# Substitutions in an antibody against a CPXCG motif protein

The target is a CPXCG motif-containing cysteine-rich protein from Arcobacteraceae, or possibly one domain of it: MEELNLTCPYCRQAITILLDTGVFGYTEIVDDCEVCCRPIEVSYNVEDGIVTTFNYNLIEGNEF

The starting binder is an antibody Fv: VH: QVQLVQSGAEVKKPGASVKVSCKAFGYTFTDTFNHWVRQAPGQGLEWVGEINPENGNTNYAQKFQGRVTMTRDTSISTAYMELSRLRSDDTAVYYCARDTIYSPAPDIWGQGTMVTVSS VL: DIQMTQSPSSVSASVGDRVTIACRASESVFNQLNWYQQRPGKAPQLLIYAANNLESGVPSRFSGSGSGTDFTLTINSLQPEDFATYYCQQDFILPETFGGGTKLEIK

Predicted starting complex, target first:
Amino acid sequence: MEELNLTCPYCRQAITILLDTGVFGYTEIVDDCEVCCRPIEVSYNVEDGIVTTFNYNLIEGNEF
Amino acid sequence: QVQLVQSGAEVKKPGASVKVSCKAFGYTFTDTFNHWVRQAPGQGLEWVGEINPENGNTNYAQKFQGRVTMTRDTSISTAYMELSRLRSDDTAVYYCARDTIYSPAPDIWGQGTMVTVSS
Amino acid sequence: DIQMTQSPSSVSASVGDRVTIACRASESVFNQLNWYQQRPGKAPQLLIYAANNLESGVPSRFSGSGSGTDFTLTINSLQPEDFATYYCQQDFILPETFGGGTKLEIK
Repeated sequence: MEELNLTCPYCRQAITILLDTGVFGYTEIVDDCEVCCRPIEVSYNVEDGIVTTFNYNLIEGNEF
Repeated sequence: QVQLVQSGAEVKKPGASVKVSCKAFGYTFTDTFNHWVRQAPGQGLEWVGEINPENGNTNYAQKFQGRVTMTRDTSISTAYMELSRLRSDDTAVYYCARDTIYSPAPDIWGQGTMVTVSS
Repeated sequence: DIQMTQSPSSVSASVGDRVTIACRASESVFNQLNWYQQRPGKAPQLLIYAANNLESGVPSRFSGSGSGTDFTLTINSLQPEDFATYYCQQDFILPETFGGGTKLEIK
């Protein structure tokens, strides 16, 4: 597991999410913002224990 | 017509404050963040901060923390930036901008407000 | 804060040329990188968001590429109206930060 610091797309506060770097390939997770509690959906790709891509899925059609 | 219209140019003495307004047209003001970005003459762009018009929450660049206050009036779809204790290196064009609905990228920019600080 | 470094600081090119502008972040911003065009005396205009997405109304001769720390703006078949200054900007971590700009001059 690796910690990723990011800006919450909803409240813009600095937050931390945990990524599973023990998997290989594409992964989607939902993690609640620790400040505003809104669900953040992200997708990321892991190759050889390294995160290679990262995207916010909520940015493409935020319907909550 | 989506646009942001800013208040007119200001000339101030060092130590004074300035308040710039930014009125939104053609979109729902509370759906996006409002950003403030400045540009000193002949220089690049510098992010000052942002406000969430829905709830009034703000984030400021550390350089401006303690001197900048961003507010909004949702009844007239207007954002404000106030900068206090002005000094000559605050001379710049101040832009307001809004996000895109698909990313936090400022996509629509106001025309800019020149603030000149001189003794 | 994430520092954004642009190169070159200026470039001269002819109409019809292919121009590339580089932007480097001091730490990974993933794909959260935007490009702006600023014509003299005007506000910046968004060209590219999220590294490679063309903003509505922007000519297709503009494209963006890269991820992580290294990004490129490409202008294919340079036109006279492309004379401007170009800025990259990251929006991954606050404060949002801009590159120093690249001034494109037409020969």

Heavy- and light-chain residues carry the prefixes H: and L:, and target residues have none. Numbering runs sequentially along each chain, without an antibody scheme. Every structure and binding outcome here is computed, not measured.

The light chain lies against target strands carrying Leu4, Leu6, Val51, Phe54 and Tyr56, and hydrogen-bonds to Thr7 and Asn55. The heavy chain meets Arg12.

1. The first mutant changes H:phenylalanine 33 to methionine and L:phenylalanine 30 to leucine. The heavy-chain ring rests on Arg12, the light-chain ring on Leu4, Val51 and Phe54. The pair is predicted to be harmful. No reliable pose emerges, so the loss of either ring could be responsible.

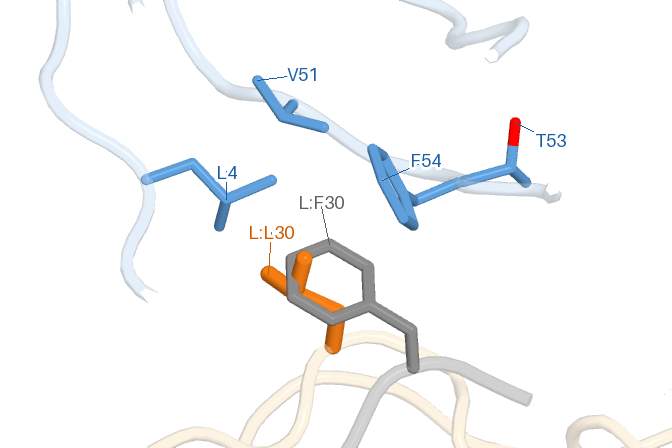
L:phenylalanine 30 to leucine, with the old side chain gray, the new one orange, and target residues Leu4, Val51 and Phe54 blue. Each close-up shows one of several predicted models, with close polar atoms joined by dashes; the text counts only contacts that most of the models share.

2. Changing L:aspartate 91 to glutamate lengthens a CDR-L3 side chain that has no consistent target contact. This is predicted to be harmless but no help, and the starting design stays. The glutamate grazes Arg12, while L:Phe92 loses its contact with Phe54.

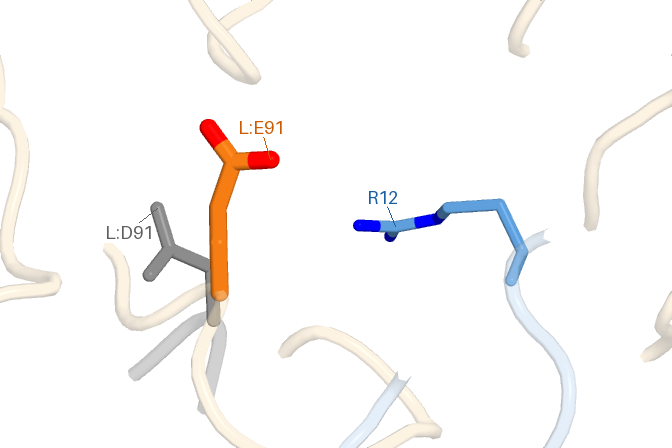
L:aspartate 91 to glutamate, shown with Arg12.

3. Next come H:phenylalanine 33 to glutamate and H:asparagine 59 to serine. The ring lies against Arg12, and the asparagine only brushes Cys11, Arg12 and Gln13. By the model, this mutant is less likely to bind. It cannot be placed with confidence. An acid near arginine may be a poor trade for ring packing, though the serine could also be at fault.

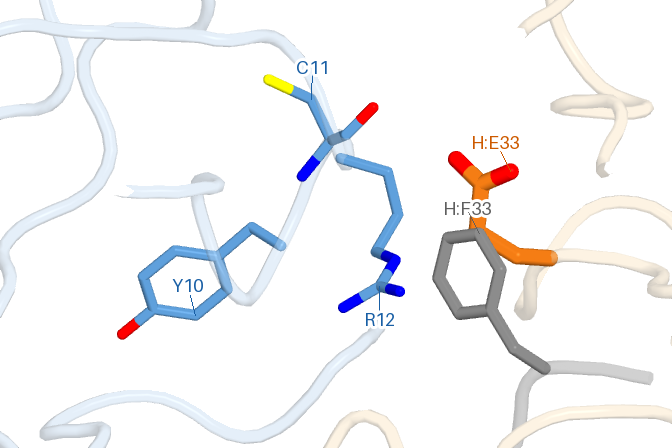
H:phenylalanine 33 to glutamate, with Tyr10, Cys11 and Arg12.

4. In CDR-L1, L:glutamine 32 to leucine replaces a polar side chain resting on Tyr56. Predicted binding is about the same, and the substitution is not kept. Leucine still meets Tyr56, and L:Asn31 gains packing against Asn55. Losses in CDR-L3 may offset this: contacts with Phe54 and Leu6, and one hydrogen bond to Thr7.

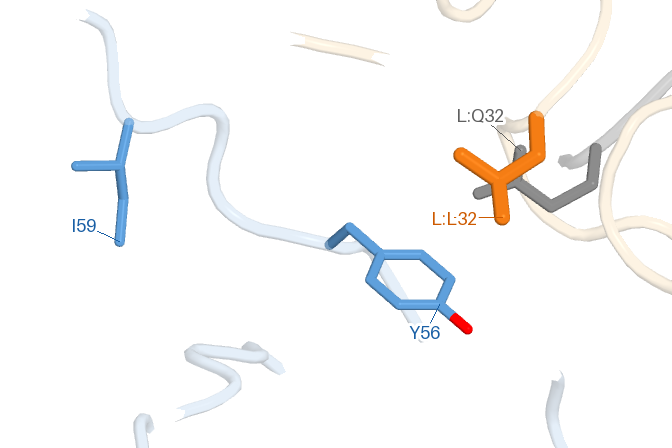
L:glutamine 32 to leucine, with Tyr56 and Ile59.

5. This mutant combines H:phenylalanine 33 to valine with H:glutamate 50 to tryptophan. Both original residues press against Arg12, and the glutamate, in CDR-H2, forms a salt bridge with it. The model finds binding less likely and offers no dependable pose. Plausibly, Arg12 misses its charge partner, its original ring or both.

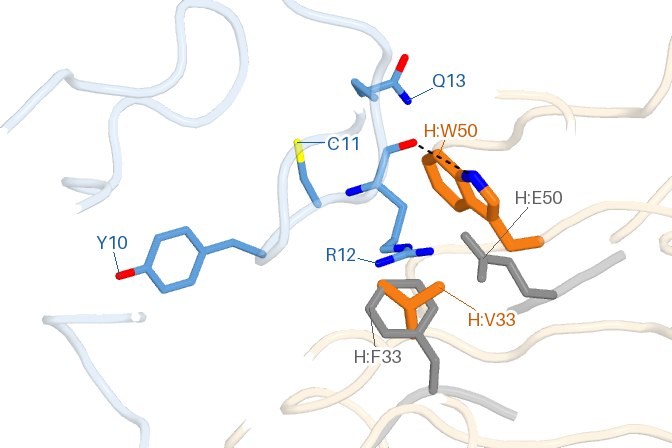
H:phenylalanine 33 to valine and H:glutamate 50 to tryptophan, with Tyr10 through Gln13.

6. Here H:glutamate 50 to tyrosine accompanies L:isoleucine 93 to tyrosine, replacing residues that touch Arg12 and Leu6 respectively. The combination is predicted to be harmful, and its pose is uncertain. Tyrosine cannot supply the negative charge, and a ring may crowd Leu6, but the two effects cannot be separated.

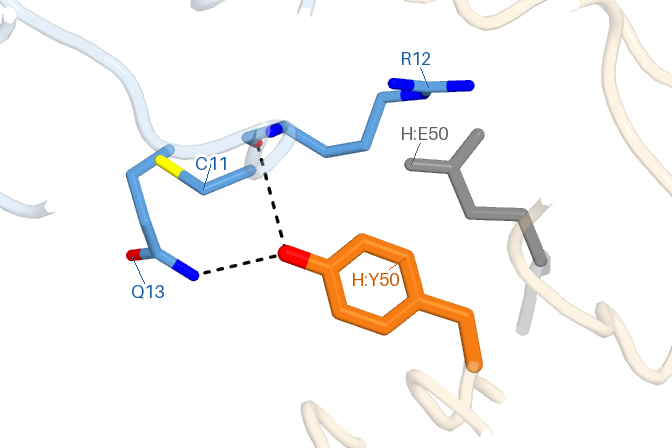
H:glutamate 50 to tyrosine, with Cys11, Arg12 and Gln13.

7. Pairing H:glutamate 50 to tryptophan with L:phenylalanine 30 to lysine alters both the Arg12 salt bridge and the contact with Leu4, Val51 and Phe54. This mutant is less likely to bind, by the model, and its contacts are unresolved. Lysine seems ill suited to a hydrophobic patch, although losing the acid may be explanation enough.

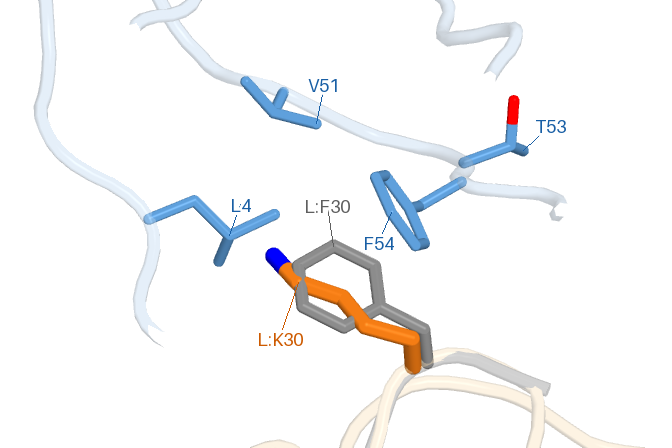
L:phenylalanine 30 to lysine, overlaid on the earlier design's pose, with Leu4, Val51 and Phe54.

8. In CDR-L3, L:phenylalanine 92 to leucine shrinks a residue that touches Leu4, Leu6 and Phe54 while its backbone hydrogen-bonds to Thr7. The substitution is predicted to be helpful, making this the best design so far. Leucine keeps the hydrogen bonds and packs only against Leu6, while L:Ile93 gains a contact with Asn5. The smaller side chain may let the loop settle more comfortably along the strand.

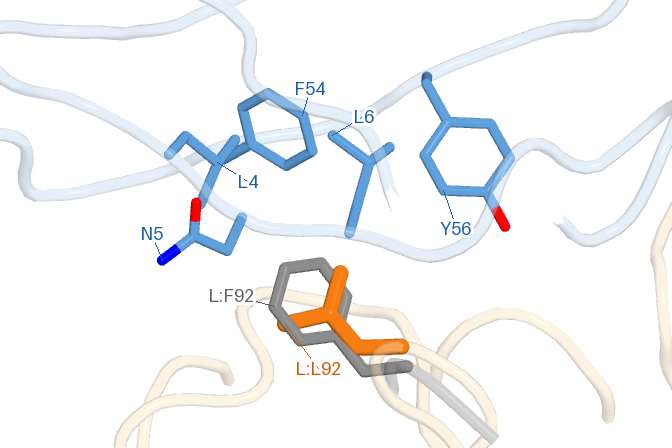
L:phenylalanine 92 to leucine, with Leu4, Asn5, Leu6 and Phe54.

9. With L:Leu92 carried forward, H:phenylalanine 33 to arginine and H:glutamate 50 to glutamine replace two neighbours of Arg12. By the model, this mutant is far less likely to bind than the best design so far. There is no trustworthy pose, but adding a positive charge while removing a negative one could well repel Arg12.

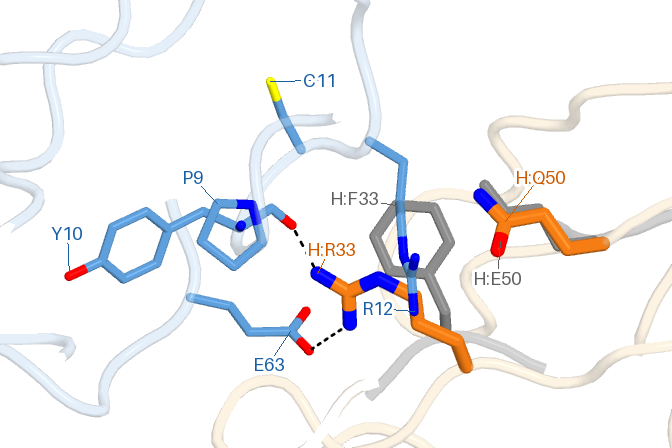
H:phenylalanine 33 to arginine and H:glutamate 50 to glutamine, with Pro9 through Arg12 and Glu63.

10. A single substitution, H:glutamate 50 to arginine, reverses the charge of Arg12's salt-bridge partner. It is predicted to be very harmful. The model settles on no clear arrangement, probably because an attraction has become a repulsion.

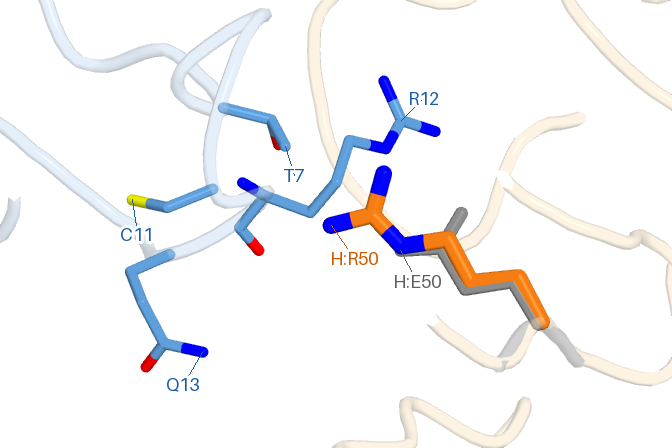
H:glutamate 50 to arginine, overlaid on the earlier design's pose, with Thr7, Cys11, Arg12 and Gln13.

11. Now H:glutamate 50 to tryptophan appears alone, exchanging the acid beside Arg12 for a large neutral ring. Modelled binding becomes less likely, with no reliable pose. Tryptophan can stack against arginine, but here that apparently cannot replace the salt bridge, or the ring does not fit.

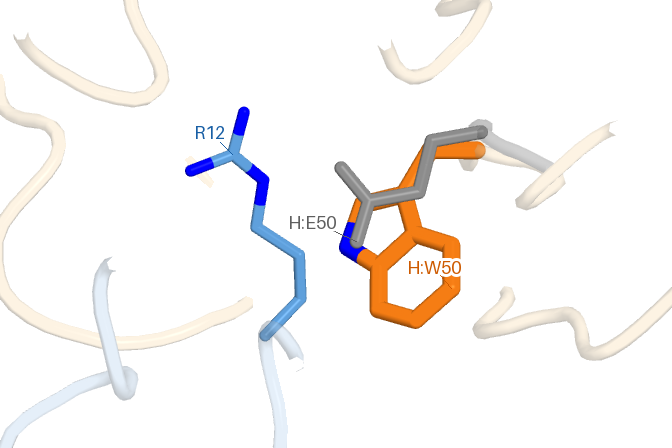
H:glutamate 50 to tryptophan, shown with Arg12.

12. The next mutant joins H:glutamate 50 to tryptophan, at the Arg12 contact, with H:proline 53 to serine, at a position with no lasting target contact. Together they are predicted to be harmful. The pose is again uncertain, and the serine does not appear to make up for the missing acid.

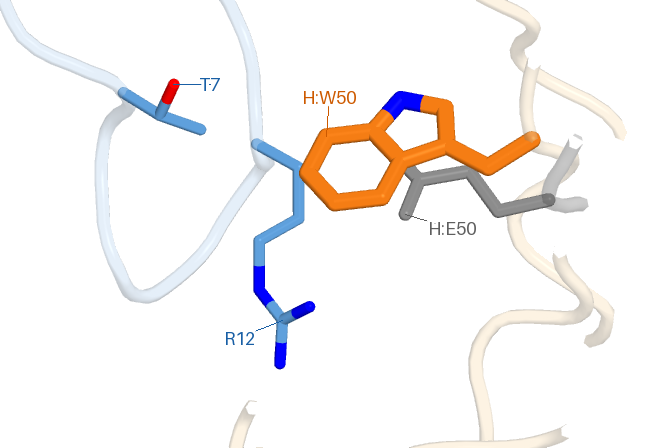
H:glutamate 50 to tryptophan, with Thr7 and Arg12.

13. In CDR-L1, L:phenylalanine 30 to isoleucine swaps the ring on Leu4, Val51 and Phe54 for a branched hydrophobic side chain. The mutant is more likely to bind, by the model, and becomes the best design so far. Isoleucine keeps those contacts and adds Thr53, while H:Phe33 gains Tyr10. Its shape may allow the antibody to sit more snugly.

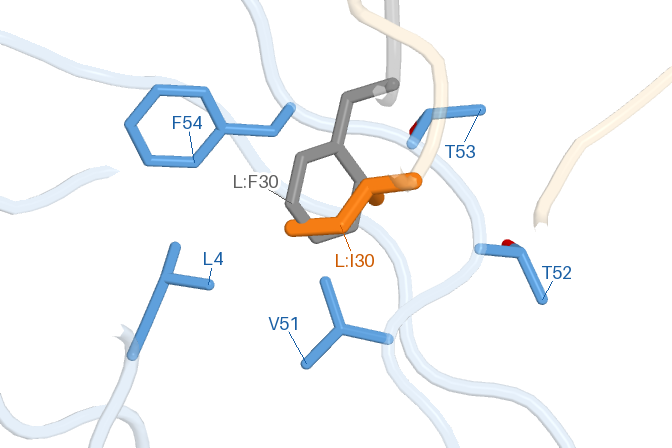
L:phenylalanine 30 to isoleucine, with Leu4 and Val51 through Phe54.

14. On that design, L:isoleucine 30 to tyrosine comes with L:aspartate 91 to glutamate. The isoleucine touches Leu4, Val51, Thr53 and Phe54, while the aspartate has no regular target partner. The pair is predicted to be helpful, and both are kept. Tyrosine covers Leu4, Val51, Thr52 and Phe54 and hydrogen-bonds to Glu2, although L:Asn31 stops packing against Phe54. That mix of ring and hydroxyl is the likelier source of the gain, since L:Glu91 makes no stable contact and is neutral in mutant 2. Still, tyrosine is never tested alone.

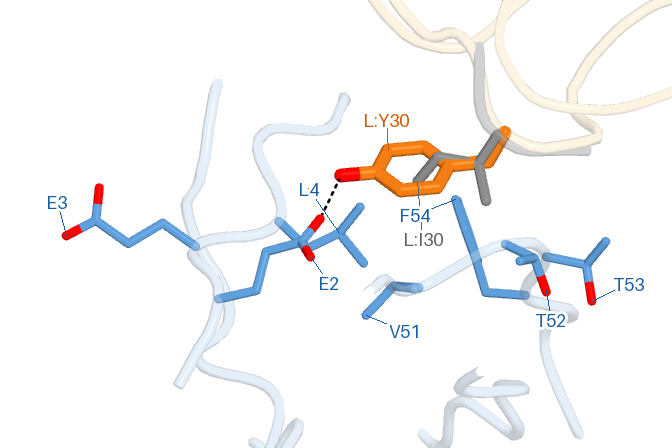
L:isoleucine 30 to tyrosine, with Glu2, Leu4 and Val51 through Phe54.

15. In CDR-H3, H:isoleucine 101 to phenylalanine enlarges a residue that just reaches Asn62. The substitution is predicted to be harmless, but brings no gain and is left out. The ring only skims Leu58 and Phe64, probably too lightly to matter.

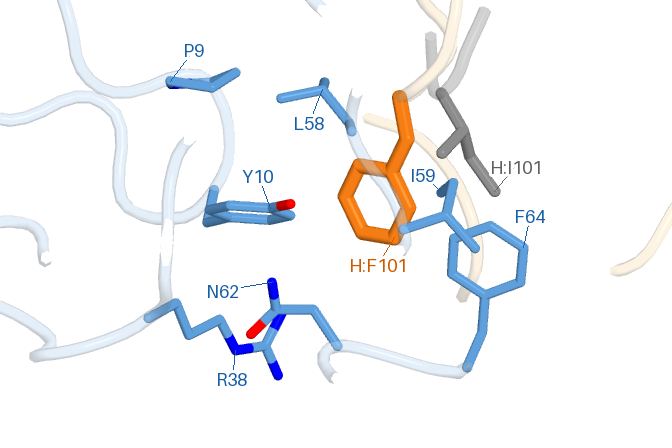
H:isoleucine 101 to phenylalanine, with Leu58, Asn62 and Phe64.

The best design overall is mutant 14, which differs from the start by L:Tyr30, L:Glu91 and L:Leu92. By the model, it is far more likely to bind than the starting design, though its interface is predicted with only moderate confidence.

Its sequence is: VH: QVQLVQSGAEVKKPGASVKVSCKAFGYTFTDTFNHWVRQAPGQGLEWVGEINPENGNTNYAQKFQGRVTMTRDTSISTAYMELSRLRSDDTAVYYCARDTIYSPAPDIWGQGTMVTVSS VL: DIQMTQSPSSVSASVGDRVTIACRASESVYNQLNWYQQRPGKAPQLLIYAANNLESGVPSRFSGSGSGTDFTLTINSLQPEDFATYYCQQELILPETFGGGTKLEIK

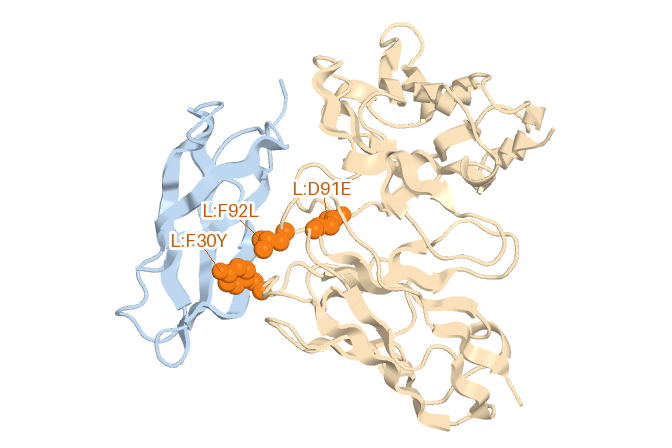
The final complex, with the target pale blue, the binder pale orange and the side chains that differ from the start as orange spheres.

At Arg12, the predictions favor negative charge. H:Glu50 and L:Glu96 both form salt bridges with it in the final model, and H:Phe33 rests against it. Keeping that ring is prudent, although it is only ever replaced alongside another residue.

Along the target strands, they favor hydrophobic packing supported by hydrogen bonds. L:92 does better as leucine than as phenylalanine, sharing Leu6 with L:Ile93 while the CDR-L3 backbone bonds to Thr7. L:30 suits a side chain that covers Leu4, Val51 and Phe54, such as isoleucine or a tyrosine that also reaches Glu2. Beside it, polar L:Asn31 and L:Gln32 bond to the backbone of Phe54.

The single substitutions at L:32, L:91 and H:101 make little predicted difference. The things to avoid are losing the acid at H:50 and, above all, facing Arg12 with another positive charge.